Researcher: The target is the topology modulation protein from Saprospirales, and the site is a mostly helical surface with adjoining loops.

Target sequence: MIDEAPSSLKRILVLGCCGAGKSTFSKKLHQITGNEVIHLDQYYWQPDWREIETGDWMDIVAKLASGDSWIIDGNYRSTLQLRLARADAVVYFDFPTWVCVWRITKRILKYYGKVRPDMPEGCKERFDRDFYHYVLTYNLRQRREMLDLLDQIAARKTVSIFRNDHDSERFLRSFGNVRL

Starting minibinder, 70 residues: QDEDYSKDFKTMKKNFKKAQPKLELDVKFGDYKVKPYFRQEGNKAIFVYEAYNKKTGKSEIFKFVVDFSD

Predicted structure:
């Protein structure tokens, strides 16, 4: 009964605060499930941190979410409902703001002046005030609404909330006991 | 969870000195005021995150230190 790997784990949304570890988690989940990882940042951002045109963005997300199996990493609230309609499961990284800010700072120091593996060409890491403002305000803007949404869908979809690295590791270990 | 960043340490040290980050923000959102900044003391990079809740009157200060000394 337990350890069944049902169809409910074919399309997985990975949401949460920037810097919490979503990309790393998504790659680990790929190694376990075989599901393709899609980093929305690679589609949203154009060279030199330009934003994709809104109509093009909606079209791309709809196409990406139309597949039968995937792990989609990224928040992008304007397209969340498109992805959620198709998702079997949602994972939410509910990490404290100070953890996210510190991890982002370490990441920027690591990749300063270079492009991270999960970003498109031309988006070099830098100390950007607007990005820090976004991260600093993320939980204040989004957390309550997101938790309310997750509570509403929990009867219909698999929902997992991670509040630390141990939670995400425990989730990944549960797949190790499930036949795929 | 914090990973062991010792393998990245040399790169991070170089990039810190190159970037000379000076980040000082005064962020207001609802009842919160948040003031992150970088402070350099010799070979140490000190990141300060200060959060103040206007409604409760409580403050939290987190300091994170990276020591680039040999």
């Amino acid at each position: 009964m337990i350890d069944e790997a049902p169809s409910s784990l074919k399309r997985i949304l990975v949401l949460g605060c920037c810097g919490a570890g979503k990309s790393t988690f998504s790659k680990k989940l790929h190694q376990i499930t075989g599901n393709e990882v899609i980093h929305l940042d690679q589609y949203y951002w154009q060279p030199d941190w330009r934003e994709i045109e809104t109509g093009d963005w909606m079209d791309i997300v709809a196409k990406l979410a139309s597949g039968d199996s995937w792990i989609i990493d990224g928040n992008y609230r304007s397209t969340l409902q498109l992805r959620l309609a198709r998702a079997d499961a949602v994972v939410y990284f509910d990490f404290p703001t100070w953890v996210c800010v510190w991890r982002i700072t370490k990441r920027i120091l690591k990749y300063y002046g270079k492009v991270r593996p999960d970003m498109p060409e031309g988006c070099k890491e830098r100390f950007d005030r607007d990005f820090y403002h976004y991260v600093l305000t993320y939980n204040l803007r989004q957390r309550r609404e997101m938790l309310d949404l997750l509570d509403q869908i929990a009867a219909r979809k698999t929902v997992s909330i991670f509040r630390n690295d141990h939670d995400s590791e425990r989730f990944l270990r549960s797949f190790g006991n499930v036949r795929l | 969870q914090d990973e062991d960043y010792s393998k990245d340490f040399k790169t991070m040290k170089k990039n810190f000195k190159k970037a000379q980050p000076k980040l000082e923000l005064d962020v207001k959102f609802g009842d919160y005021k948040v003031k992150p900044y970088f402070r350099q003391e010799g070979n140490k990079a000190i990141f300060v995150y200060e959060a103040y809740n206007k409604k409760t009157g409580k403050s939290e200060i987190f300091k994170f230190v990276v020591d680039f000394s040999d």

Modeller: All the structures and binding effects here are computed, not measured in a laboratory.

Researcher: What about Phe16 to Met with Ala19 to Trp, in the binder's first helix?

Modeller: The start has no reliable placement on the target, so its contacts are unknown. This variant scores below it and is not reliably placed either, leaving the drop unexplained.

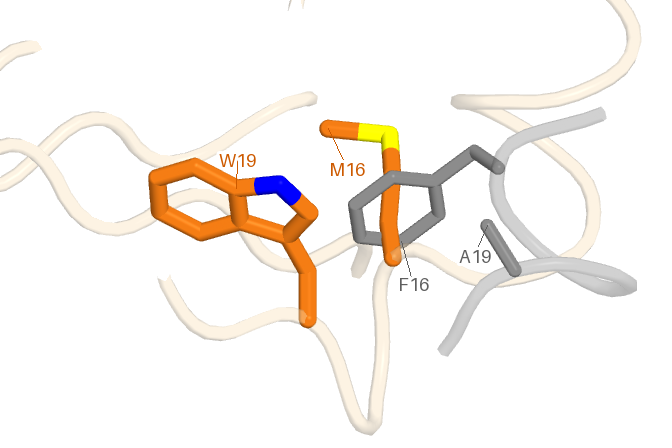
Phe16 to Met and Ala19 to Trp, overlaid with old side chains gray and new orange; target residues, blue in close-ups, are too distant to appear. Here and below, any dashes link polar atoms that lie close in one sampled model; the description keeps to bonds found in a majority of the models.

Researcher: And Gln1 to Tyr, at the binder's tip, with Asn15 to Val in the helix?

Modeller: That also scores below the start, with its docking unresolved.

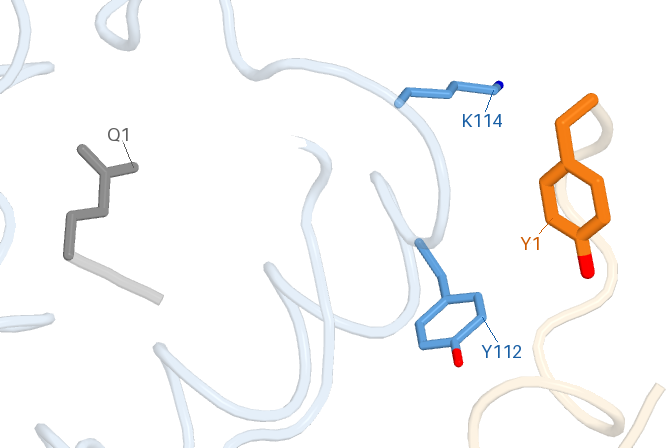
Gln1 to Tyr, overlaid near target Tyr112 and Lys114.

Researcher: Tyr49 to Phe, in the third strand?

Modeller: It is expected to be a weaker binder than the start. Only a hydroxyl is removed, but no dependable contacts show why that matters.

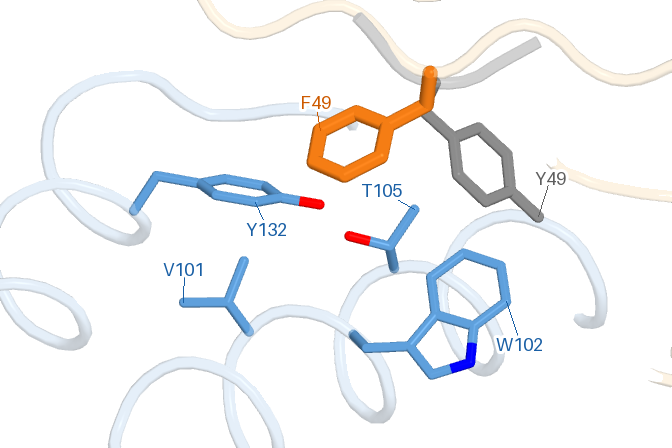
Tyr49 to Phe, overlaid near target Val101, Trp102, Thr105 and Tyr132.

Researcher: Tyr32 to Phe with Phe38 to Leu, both in the second strand?

Modeller: The pair scores below the start, and its position remains uncertain.

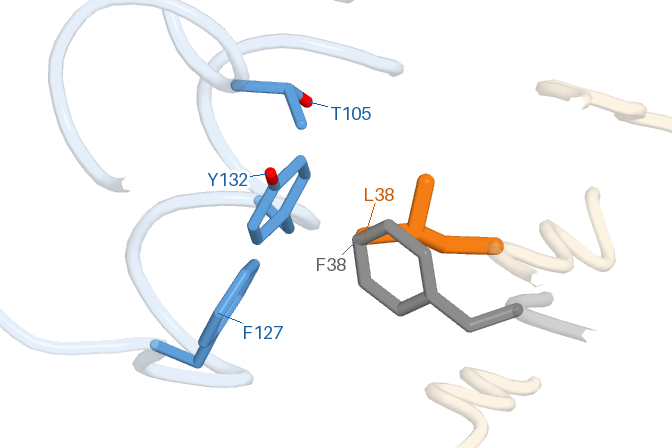
Phe38 to Leu, with target Thr105, Phe127 and Tyr132.

Researcher: Asn15 to Met in the helix, with Phe62 to Leu in the fourth strand?

Modeller: A weaker binder is expected, again without a trustworthy interface to interpret.

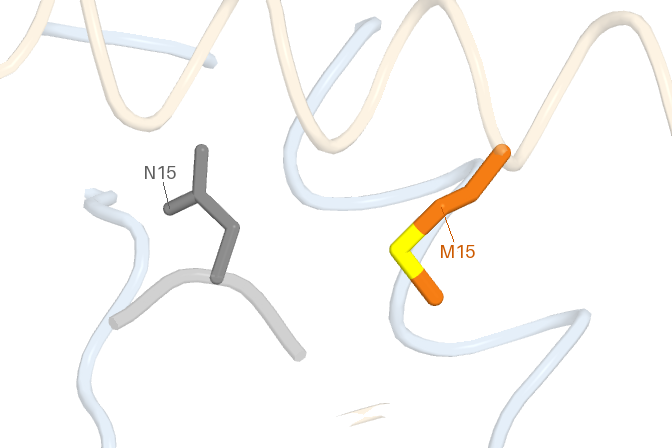
Asn15 to Met in overlay, with no target residue near enough to draw.

Researcher: Ala19 to Ile alone?

Modeller: It scores below the start and finds no clear placement. The start remains the best design so far.

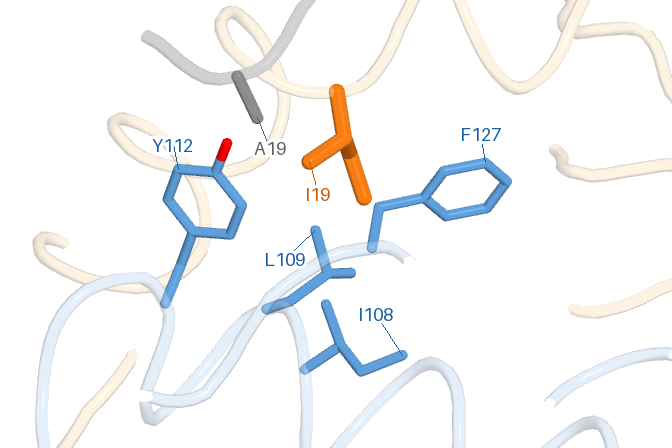
Ala19 to Ile, with target Ile108, Leu109, Tyr112 and Phe127.

Researcher: Val66 to Leu, in the fifth strand?

Modeller: This scores above the start and is carried forward. The binder now has a credible placement, with Leu66 against target Trp102. Leucine's extra carbon may help it reach that broad aromatic ring.

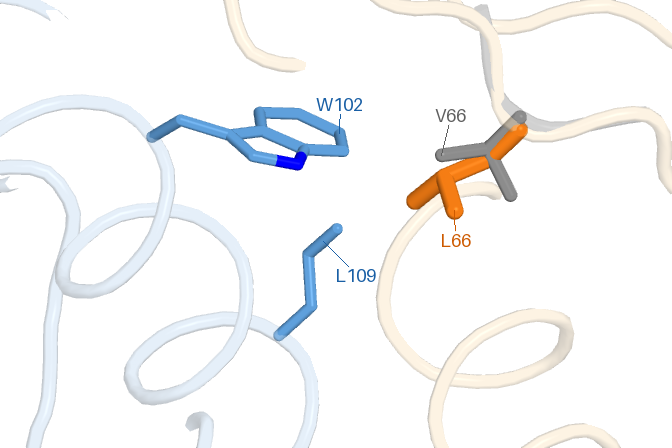
Val66 to Leu, with target Trp102 and Leu109.

Researcher: From that design, what about Tyr49 to Met?

Modeller: Binder Tyr49 rests against target Thr97, Trp98 and Leu136. The variant scores far below the best design so far, and its placement becomes uncertain. A flexible methionine probably cannot replace the rigid ring's packing.

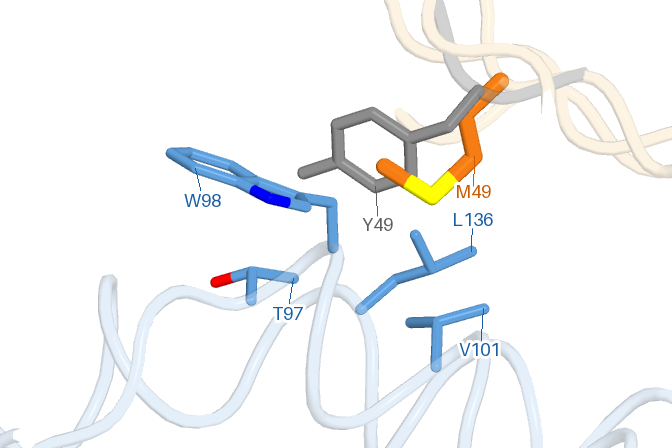
Tyr49 to Met, with target Thr97, Trp98, Val101 and Leu136.

Researcher: Val34 to Tyr in the second strand, with Phe64 to Pro in a loop?

Modeller: Val34 only grazes target Leu136, while Phe64 lies against target Trp98 and Trp102. The variant is expected to be a much stronger binder, and both substitutions are kept. Tyr34 packs against target Leu136, and Pro64 retains both tryptophans. Other contacts shift, and binder Asp26 gains a backbone hydrogen bond to target Arg129. Fuller packing or a stiffer loop could be responsible, but their contributions cannot be separated.

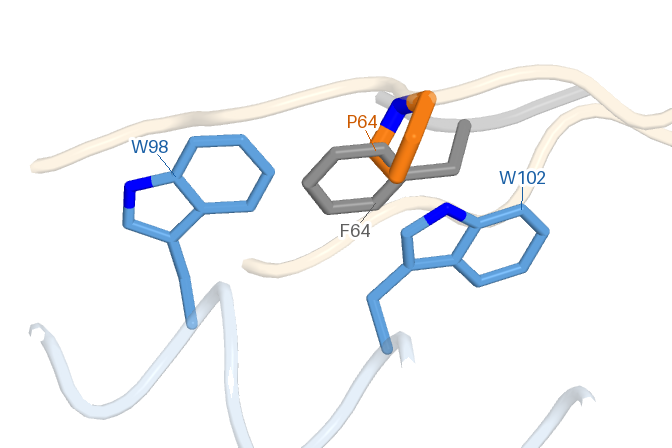
Phe64 to Pro, with target Trp98 and Trp102.

Researcher: Phe38 to Asn?

Modeller: Binder Phe38 covers target Trp102 and Thr105. With asparagine, the design scores far below the best so far and no longer docks convincingly. A small polar amide is probably a poor partner for this largely nonpolar patch.

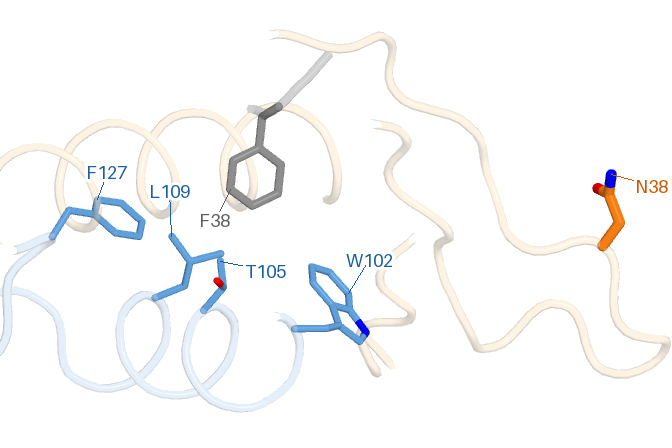
Phe38 to Asn, overlaid on the earlier pose with target Trp102, Thr105, Leu109 and Phe127.

Researcher: Tyr5 to Leu with Ala19 to Leu, both in the helix?

Modeller: Tyr5 lies along target Lys106 and Lys110, and Ala19 meets target Tyr112 and Phe127. The variant is expected to be a weaker binder. Leu5 makes no lasting contact, Leu19 keeps only Tyr112, and binder Asp2 loses its salt bridge to target Lys106. Those losses may outweigh packing gained elsewhere.

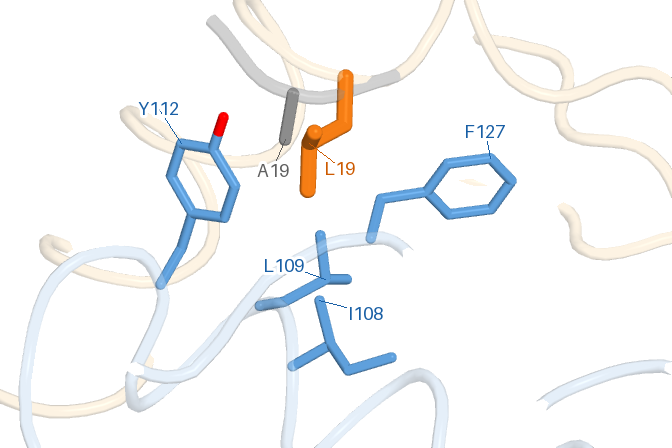
Ala19 to Leu, with target Ile108, Leu109, Tyr112 and Phe127.

Researcher: Lys22 to Ile in the helix, with Asp26 to Trp in the first strand?

Modeller: Lys22 brushes target Tyr112 and Phe127, and Asp26 has that backbone bond to target Arg129. This pair scores far below the best design so far. Ile22 settles against Phe127, but Trp26 finds no stable partner, and binder Leu25 leaves target Tyr132. The strand's fit may be disturbed.

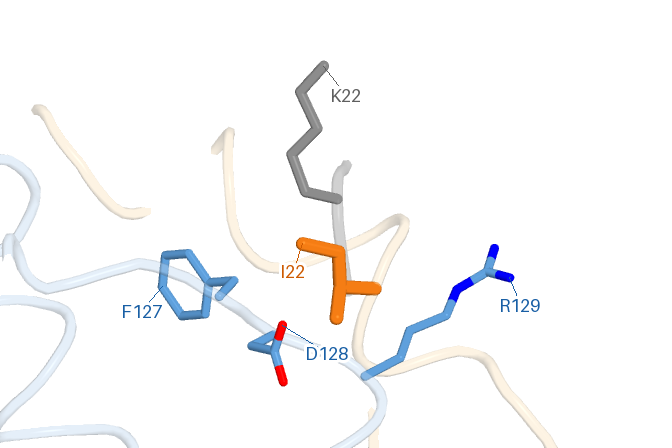
Lys22 to Ile, overlaid near target Phe127, Asp128 and Arg129.

Researcher: Asp2 to Pro with Met12 to Gly, both in the helix?

Modeller: Asp2 forms salt bridges with target Arg103 and Lys106, while Met12 touches target Lys106, Leu109 and Lys110. A much weaker binder is expected, with no reliable placement. Lost charge pairing, lost packing and glycine's tendency to loosen helices could all contribute.

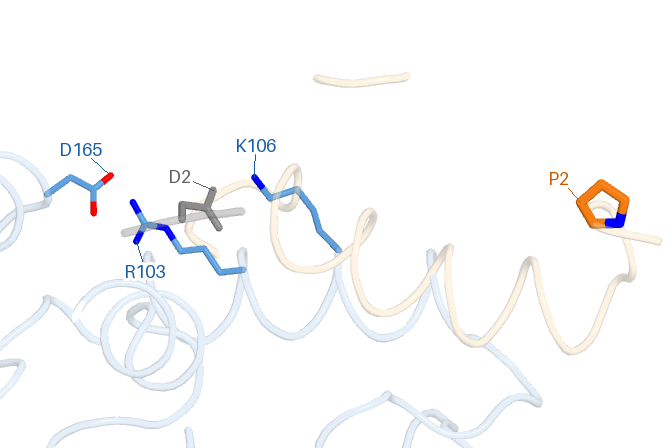
Asp2 to Pro, overlaid on the earlier pose with target Arg103, Lys106 and Asp165.

Researcher: Tyr5 to Trp together with Tyr49 to Met?

Modeller: Tyr5 contacts target Lys106 and Lys110, and Tyr49 here meets target Thr97, Trp98 and Val101. The variant scores far below the best design so far. Trp5 keeps both lysines and adds target Arg107, but Met49 holds only Trp98. Methionine is the likelier cause, given its earlier result alone.

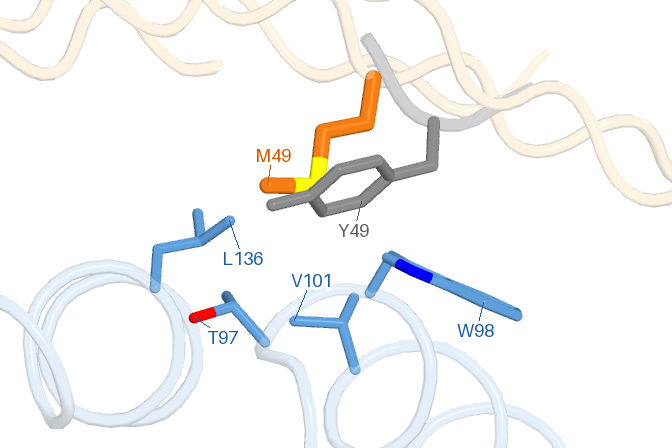
Tyr49 to Met, with target Thr97, Trp98, Val101 and Leu136.

Researcher: Ala19 to Val in the helix, with Pro36 to Val in the second strand?

Modeller: Ala19 touches target Tyr112 and Phe127, while Pro36 has no consistent contact. This scores above the best design so far, and both substitutions are kept. Val19 meets target Leu109 and Tyr112, and Val36 meets target Val101 and Leu136. The backbone bond to target Arg129 passes from binder Asp26 to Glu24. Valine suits strands better than proline and adds nonpolar packing, which may help, though neither substitution is isolated.

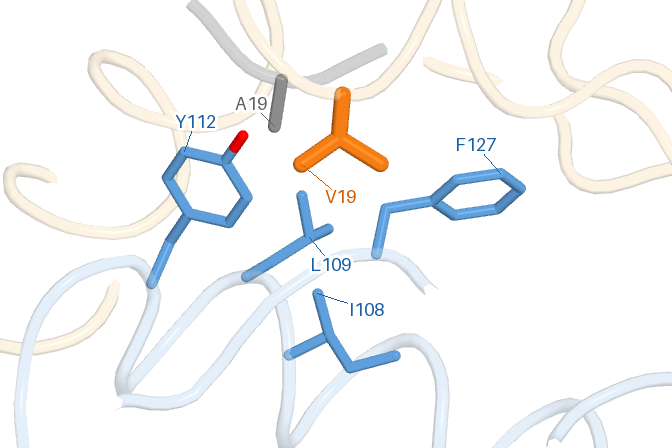
Ala19 to Val, with target Ile108, Leu109, Tyr112 and Phe127.

Researcher: Glu24 to Gly, in a loop, with Tyr34 to Gln?

Modeller: Glu24 supplies that backbone bond, and Tyr34 now spans target Leu136 and Leu140. The variant scores about level and is not adopted. Gly24 only skims target Arg129, while Gln34 packs against Leu136 and hydrogen bonds to its backbone. The new bond may offset the losses.

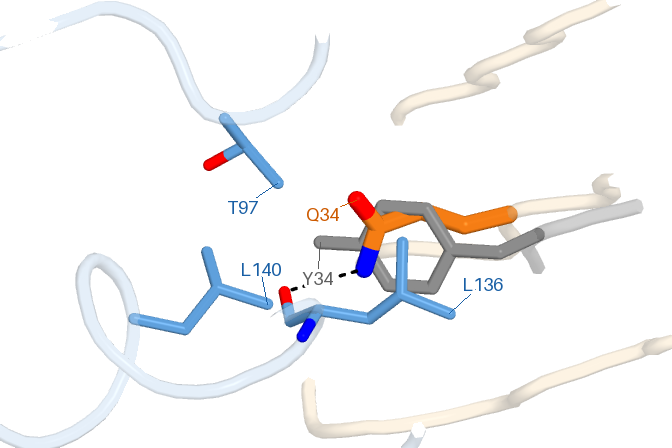
Tyr34 to Gln, with target Thr97, Leu136 and Leu140.

Researcher: Val36 to Leu?

Modeller: Val36 sits against target Val101 and Leu136. Predicted binding is essentially unchanged, so valine stays. Leu36 keeps Leu136 and trades Val101 for target Tyr132, while binder Glu24 loses its backbone bond. The position seems to tolerate either aliphatic side chain.

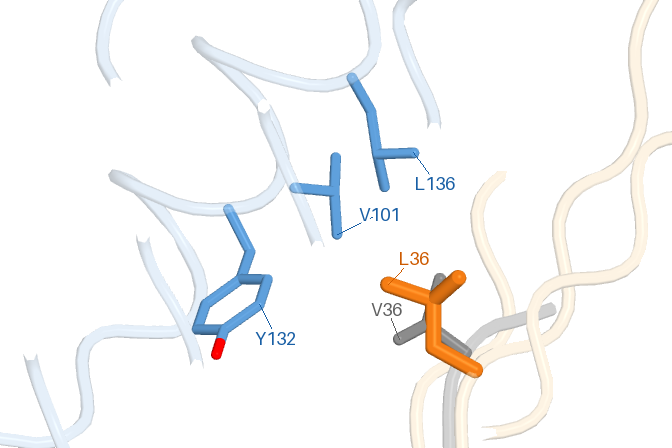
Val36 to Leu, with target Val101, Tyr132 and Leu136.

Researcher: Which design is best overall?

Modeller: The one carrying Ala19 to Val, Val34 to Tyr, Pro36 to Val, Phe64 to Pro and Val66 to Leu. It scores far above the start, with a confidently predicted interface.

Its sequence: QDEDYSKDFKTMKKNFKKVQPKLELDVKFGDYKYKVYFRQEGNKAIFVYEAYNKKTGKSEIFKPVLDFSD

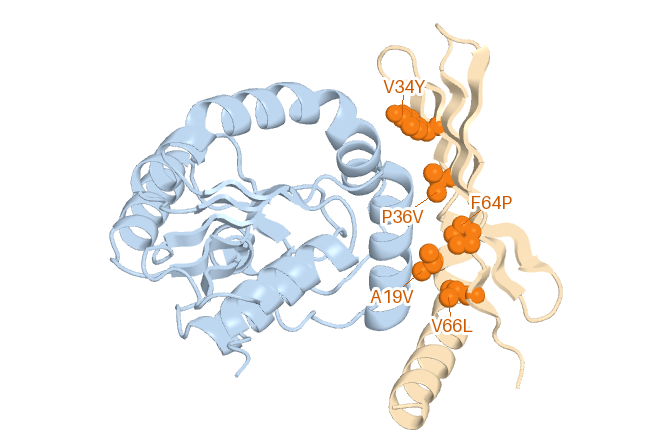
The final complex, with the target pale blue, the binder pale orange and side chains that differ from the start as orange spheres.

Researcher: What does this target want from a binder?

Modeller: The predictions favor broad nonpolar coverage of its helices. Around target Trp98, Val101 and Trp102, that means aromatic binder residues Phe38, Phe47, Tyr49 and Phe62, alongside Pro64 and Leu66. Single substitutions give the clearest support for Phe38, Tyr49 and Leu66. Around target Leu136 and Leu140, the binder presents Val27, Phe29, Tyr32, Tyr34 and valine or leucine at 36. Glutamine at 34 appears tolerable, at least alongside Gly24.

On the binder's helix, Met12 and a compact Val19 cover target Leu109, and Asp8 pairs with target Lys110. Binder Leu23 and Leu25 meet target Tyr132, flanking a backbone hydrogen bond to target Arg129.

The predictions disfavor asparagine at binder position 38 and methionine at 49, where even phenylalanine scores below tyrosine in the starting design. Less certainly, because the evidence comes from paired substitutions or uncertain placements, they disfavor residues larger than valine at 19, leucine at 5, proline at 2 with glycine at 12, and isoleucine at 22 with tryptophan at 26.